Substitutions in a minibinder against bacterial DinB

A methionine lies among the charged and polar side chains on one helical face of DinB, a bacterial damage-inducible protein. That face was the target of an 89-residue minibinder. All structures and binding effects described here were computed, and none was measured.

Target sequence: MNKQDILTLYKYNQWANAKILNKVLNVTQGQYLAPASFPHGGLQGTLVHALSAEWVWRKRWEGTSPTSLLKREEFPTCESLCTRWAEEEKQLMDFVDRLTDERLAGTFNYTNTSGKPFTRILWQAMAHVVNHGTQHRTEAAAMLTELSHSPGDIDLIYFLSETQ

Starting binder sequence: SLEEKKEELERRAEELGKKKAEELLELGIEVGKIINLSVFEEGDGYSLLARVYIAKKDKGDDKAKIEAVDKARDELLKAIKEEFRKIFN

The predicted pose of the binder on its target:
Amino acid sequence: MNKQDILTLYKYNQWANAKILNKVLNVTQGQYLAPASFPHGGLQGTLVHALSAEWVWRKRWEGTSPTSLLKREEFPTCESLCTRWAEEEKQLMDFVDRLTDERLAGTFNYTNTSGKPFTRILWQAMAHVVNHGTQHRTEAAAMLTELSHSPGDIDLIYFLSETQ
Amino acid sequence: SLEEKKEELERRAEELGKKKAEELLELGIEVGKIINLSVFEEGDGYSLLARVYIAKKDKGDDKAKIEAVDKARDELLKAIKEEFRKIFN
């Protein structure tokens, strides 16, 4: 994938995040915090996990290996989550803006939060973050739909059709 | 300068957001807002990523109020994009 391909994926990722978060802002505080049977819990846990993945992978691409993830307790309200996510998206777009096709085809090294070392191809890790986001946005969309706050259609092809 | 243009856009966006919040308050809807703007290079010019959220302080399922907030958010985003085009050409 070249720089323009990655930019398209990250514009989609942020468009889809906004679709989800616009609806999360309509739930009650109790609904935001409520437990659920998804792998990372309810709305708060699921969305903090998705944000944490965006943050931790960006840090890894920039040469820093965090030893812990973002914790749900850092985001007591959906407004606090939206604020922090907007800041992360700024830094992600700044990273994408600095990319070259050569860098994307190359590798980077990191250690995970357990200290295990990895080497990965950059464009593949960047594509992974968007795919990971789709997985957890789907979980959030299911919970939101049950609460009568469906975010509607958030498919990649729908985004591409709207932006032509 | 680029920094001066970014600061001007942020000022206009804040003013537009305040106006939308006042319009919603006249409809009986008290809101909070989050406006976050990123200007980045794309091709031989600049592009804007604008993250705009407007949220009712009184949560609930009032469909008419939700629709009014969603409309105001969409109008605010469009207005910010228009100001971006005026400032950055």

The starting design laid two strands across the target's helices. Binder F40 and L49 met the methionine, target M93, while binder Y53 rested near target L21 and L25. A loop and a helix of the binder added contacts at the edge. At each step, a script made one or more substitutions in the working design, meaning the best design so far.

The first step was S38F, on the binder's first strand, where the serine only grazed target K90. In this variant, the predicted interaction with the target was preserved. The ring lay against target E89, K90 and M93, but binder E41 lost its backbone hydrogen bond to target D97. Gains and losses may have cancelled, and the starting design stayed.

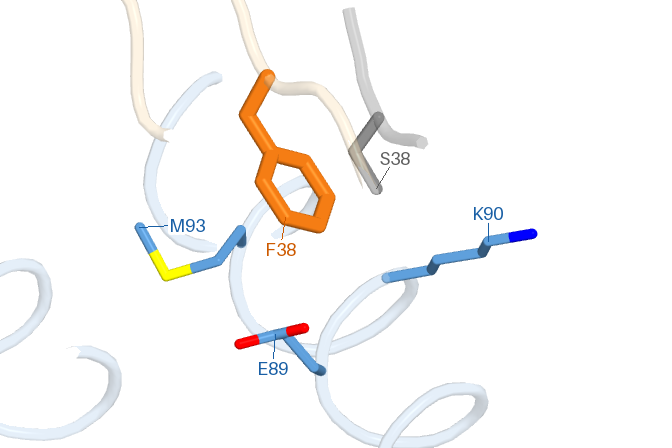
S38F beside target E89, K90 and M93, with the old side chain gray, the new one orange and target residues blue. Here and below, any dashes link polar atoms that lie close in one sampled model; the discussion ignores those that don't recur across predictions.

E30S replaced a loop glutamate that had no lasting contact with the target. In silico, affinity was on par with the working design. The serine made no lasting contact either, which probably explains the indifference, and it was not kept.

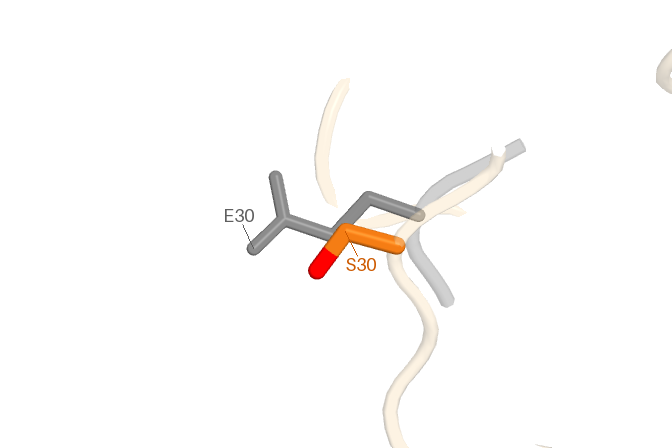
E30S, with no target residue near enough to be drawn.

F40L/Y53L/K59S altered both strands and the loop. Binder F40 had touched target L7, M93 and D97, and binder Y53 had touched target L21, N22, L25 and C82. Binder K59 had bonded to the backbone of target L25, leaned on T28 and paired with E79. The variant was predicted to lose a great deal of affinity and was dropped. At position 40, leucine missed target L7; at 53, it reached A18 but missed N22 and L25; and the serine kept only T28. Smaller side chains plausibly left the surface less well covered, though the blame could not be divided.

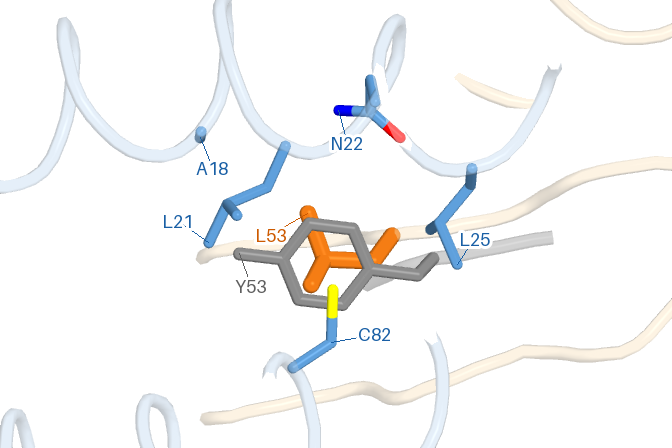
Y53L with target A18, L21, N22, L25 and C82.

Next came L49P/R51K/I66V. On the second strand, binder L49 had rested on target Q14 and M93, while binder R51 had touched target A86 and formed a salt bridge with E89. Binder I66, on a helix, had skimmed target N26 and H149. Together, the substitutions were predicted to reduce affinity, and they were discarded. Lysine kept the salt bridge and bonded to the backbone of target Q14, valine still skimmed N26, and proline retained only M93. Proline lacks a backbone NH and suits strands poorly, making it a suspect, but it was not tested alone.

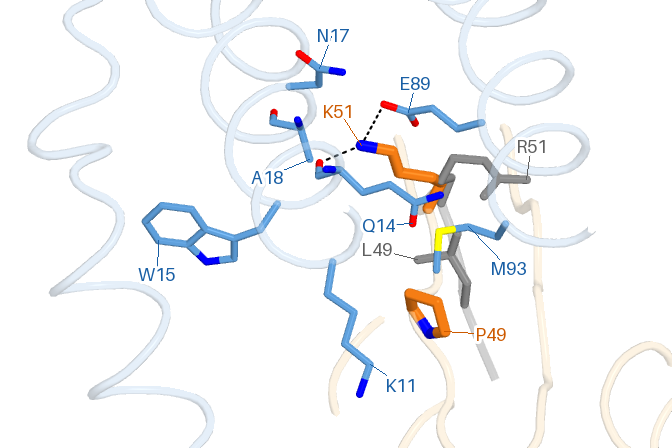
L49P and R51K near target Q14, A18, E89 and M93.

Y53I changed only the tyrosine that covered target L21, N22, L25 and C82. The mutant was expected to bind less avidly than the working design and was set aside. Isoleucine touched target A18 and N22 but left L21, L25 and C82. A short, branched side chain apparently could not span this largely nonpolar patch as the ring had.

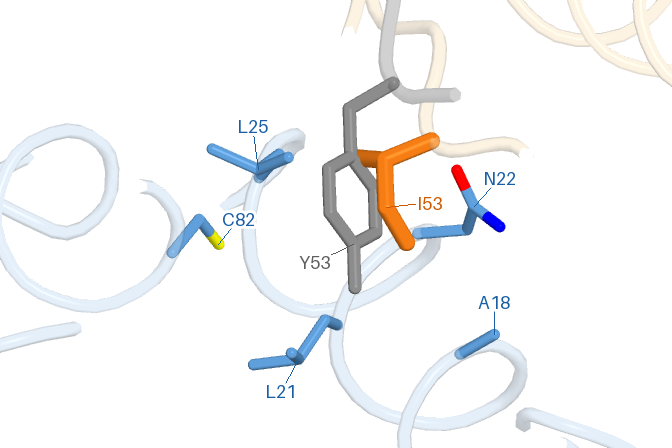
Y53I with target A18, L21, N22, L25 and C82.

In L49T/V52A/R73S, the outgoing leucine had touched target Q14 and M93, the valine had brushed target N22, and the helix arginine had leaned on that same asparagine. The modelled interaction was greatly weakened, so none was retained. Threonine kept the leucine's partners, alanine made no steady contact, and serine hardly reached target N22. Thinner packing around that asparagine may have mattered, as may the lower hydrophobicity at binder position 49.

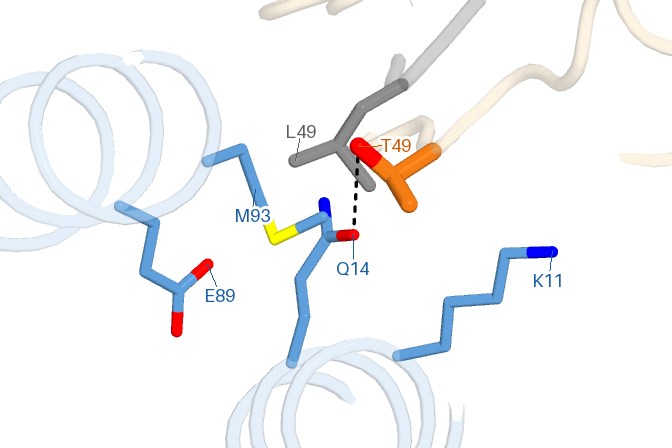
L49T with target K11, Q14, E89 and M93.

K56R exchanged a second-strand lysine that had no persistent target contact. In silico, affinity improved, and this variant became the working design. The arginine itself only grazed target N26 and E79. Nearby, however, binder Y53 gained target A18, binder A55 reached target E79, and binder G60 formed a backbone hydrogen bond with target N26. The benefit may therefore have been indirect, through a better seating of the strand and loop.

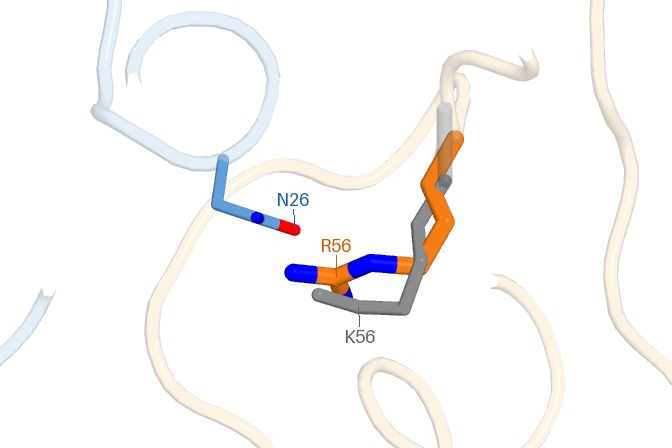
K56R beside target N26.

K59F replaced the loop lysine that bonded to the backbone of target L25 and paired with target E79. The variant was predicted to keep the affinity of the working design and was not adopted. Phenylalanine settled on target Q29 and T77, while binder K57 took up a salt bridge with target E79. The new packing and the stand-in lysine probably compensated for the lost bonds.

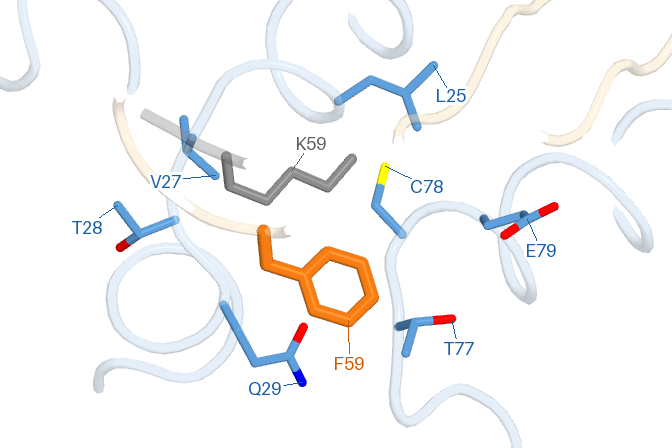
K59F among target L25, Q29, T77 and E79.

F40Q/E42D/K59V involved that lysine again, along with two first-strand residues. Binder F40 had covered target L7, K11, M93 and D97, and binder E42 had touched target L7 and paired with K11. Compared with the working design, the set was predicted to reduce affinity sharply, and it was rejected. Glutamine held only target M93, aspartate kept the salt bridge but lost L7, and valine touched only V27. Binder E41 also came near the like-charged target D97. Since position 59 had tolerated losing its lysine, the stripped packing around target L7 was a plausible cause, though an unproven one.

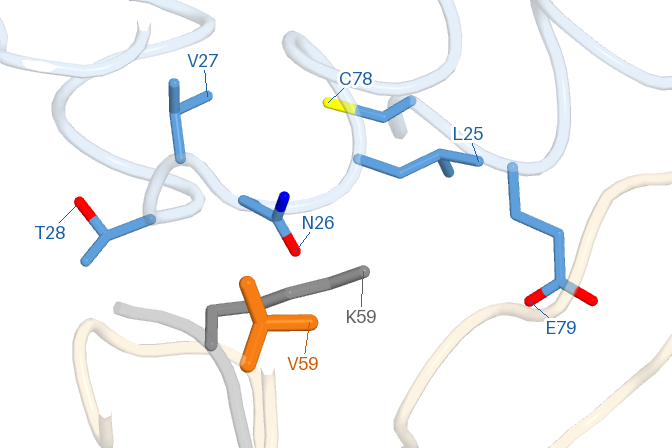
K59V with target L25, V27 and E79.

L49F enlarged the strand leucine lying on target Q14 and M93. The mutant was expected to bind more avidly and became the working design, with K56R retained. The ring kept both partners and added target K11, whose long aliphatic stem offers a surface for packing. Binder N36 also gained a hydrogen bond to target E89, and binder V52 a backbone bond to target N22. Fuller coverage of the helix seemed the likeliest reason.

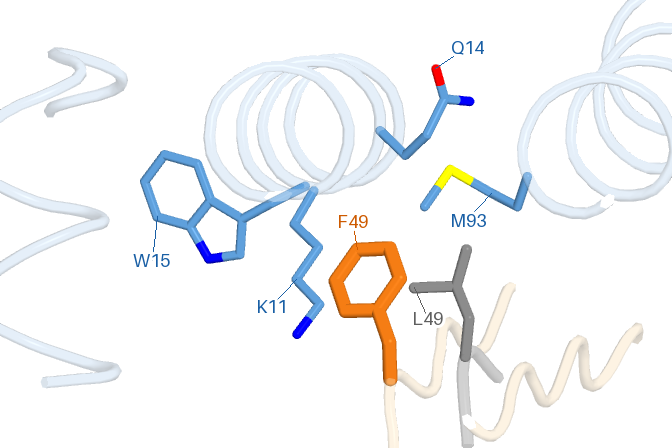
L49F with target K11, Q14, W15 and M93.

N36Q lengthened a first-strand asparagine that hydrogen-bonded to target E89 and the backbone of A86, and touched K90. The computed interaction was preserved, and the working design stood. Glutamine merely rested on target A86, while binder R51 found the backbone of target Q14. The asparagine's bonds were apparently replaceable, perhaps because water competes for such polar groups.

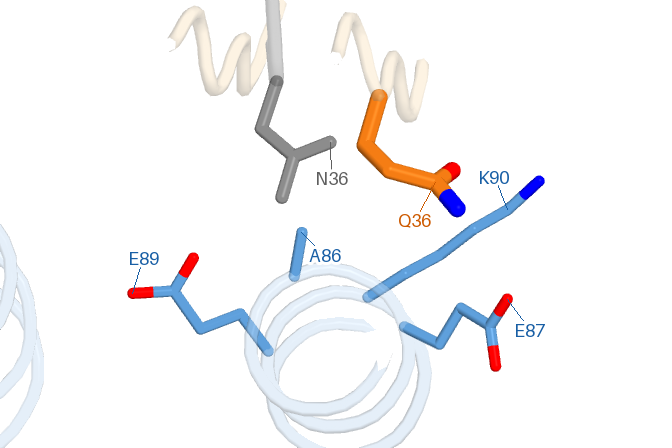
N36Q with target A86, E89 and K90.

R51T shortened the arginine that lay against target E89 and formed a salt bridge with it. In silico, affinity matched that of the working design, which stayed unchanged. Threonine hydrogen-bonded to target Q14 and fitted against Q14 and A18. A compact residue well suited to strands could evidently do about as much as the ion pair.

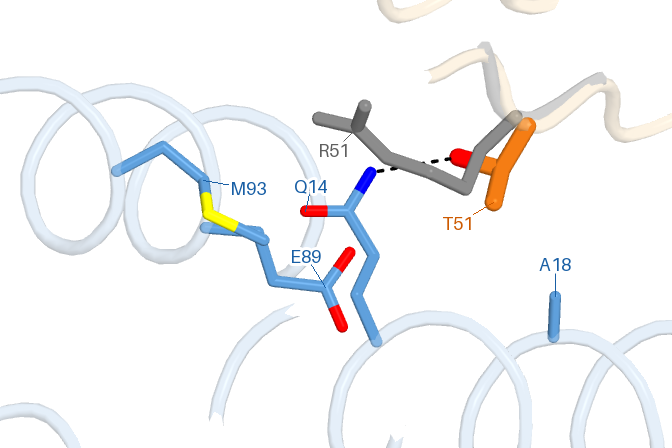
R51T with target Q14, A18, E89 and M93.

K81R changed a helix lysine with no regular target contact. The variant was predicted to keep the same affinity and was not carried forward. Arginine preserved the charge and likewise stayed clear of the target, so it probably had little to alter.

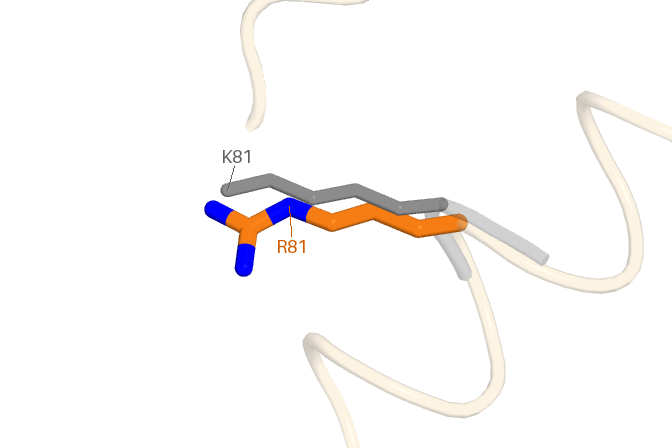
K81R, with no target residue close enough to be shown.

I66E placed an acid on the binder helix where isoleucine had rested on target N26. It was predicted to reduce affinity and was dropped. Glutamate still touched target N26 and added a hydrogen bond to H149, but binder N36 lost its bonds to target A86 and E89. The cost of partly burying a charge may have outweighed the new bond, although the local contacts alone did not explain the result.

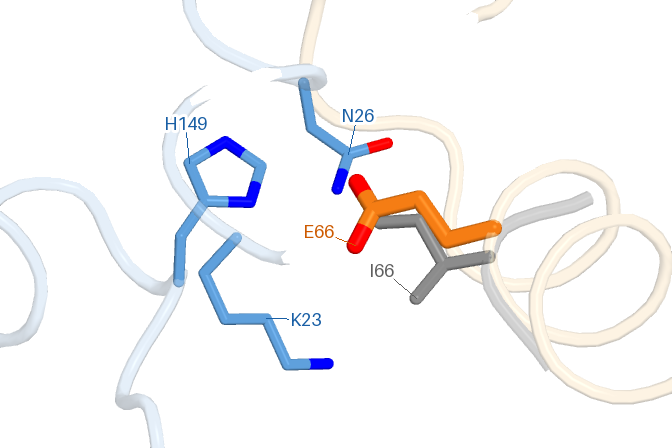
I66E with target K23, N26 and H149.

S38F/R51T/D61N combined two earlier substitutions with a loop change. Binder S38 had barely reached target M93, binder R51 had paired with target E89, and binder D61 had skimmed target H149. The mutant was expected to bind more avidly and became the working design. Phenylalanine covered target E89, K90 and M93, threonine touched A18 and hydrogen-bonded to E89, and asparagine settled against H149. S38F and R51T had each been neutral alone, and D61N was never isolated. The gain could thus have come from removing the loop charge, or from the substitutions working together.

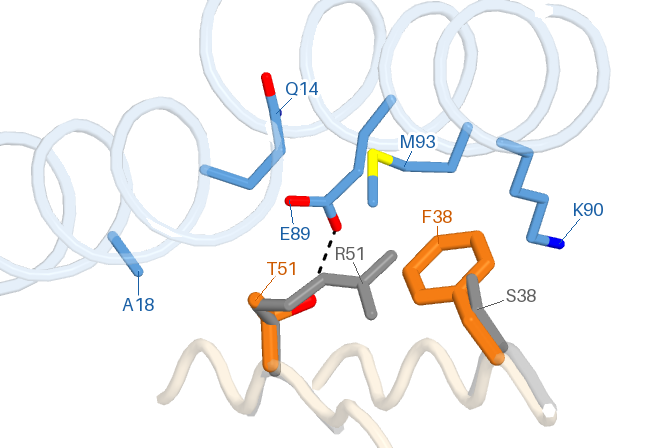
S38F and R51T with target A18, E89, K90 and M93.

F49S removed the binder ring that now lay over target K11, Q14 and W15. The modelled interaction was weakened, and the phenylalanine stayed. Serine only brushed target K11 and M93, and a new hydrogen bond from binder S47 to target K11 apparently could not compensate. Together with L49F, this suggested that the position rewarded a large nonpolar surface.

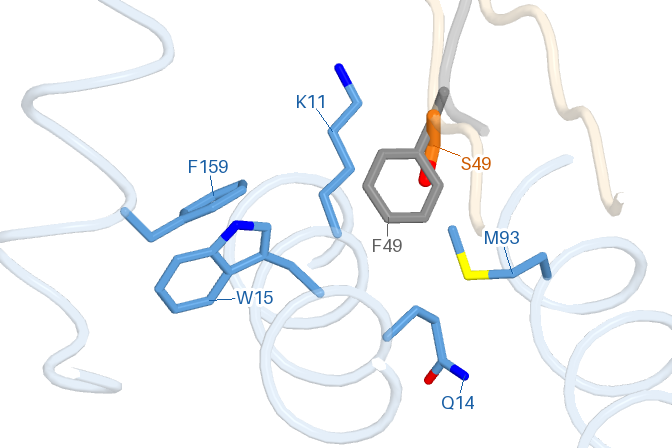
F49S with target K11, Q14, W15 and M93.

T51E replaced the threonine that touched target A18 and hydrogen-bonded to E89. In silico, affinity declined, so the threonine was kept. Glutamate made only glancing contact with target Q14, W15 and A18, and binder N36 lost its bond to target E89. Repulsion from that target glutamate was a likely cause, consistent with positive arginine and neutral threonine both having been tolerated.

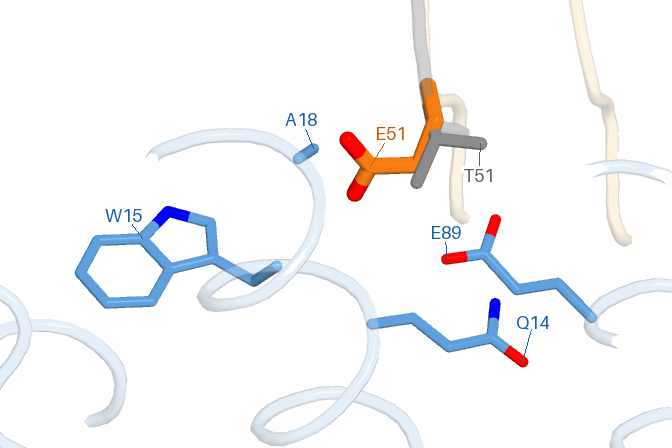
T51E with target Q14, W15, A18 and E89.

The best design overall carried S38F/L49F/R51T/K56R/D61N. It was predicted to bind far better than the starting design, and its interface was modelled with confidence.

Final binder sequence: SLEEKKEELERRAEELGKKKAEELLELGIEVGKIINLFVFEEGDGYSLFATVYIARKDKGNDKAKIEAVDKARDELLKAIKEEFRKIFN

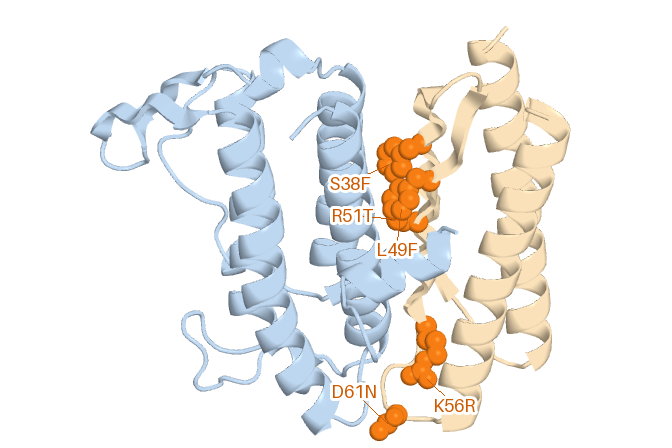
The final complex, with the target pale blue, the binder pale orange and the side chains that differ from the start as orange spheres.

Against this target, the predictions favored broad aromatic side chains on the binder's strands. The clearest cases were phenylalanine at 49, over target K11, Q14 and W15, and tyrosine at 53, over target A18, L21 and C82. Binder F40 and F38 flanked target M93, though the support for both came only from combined substitutions. Near target E89, binder position 51 accepted threonine or arginine. At the edge, the predictions favored arginine at 56, with the binder's backbone bonded to target N22 and N26, and a neutral asparagine at 61 belonged to the best combination. Positions 30, 36, 59 and 81 each tolerated the single substitution tried. The changes to avoid, by these predictions, were smaller side chains at 49 or 53, glutamate at 51 or 66, and the trimming of several interface residues at once.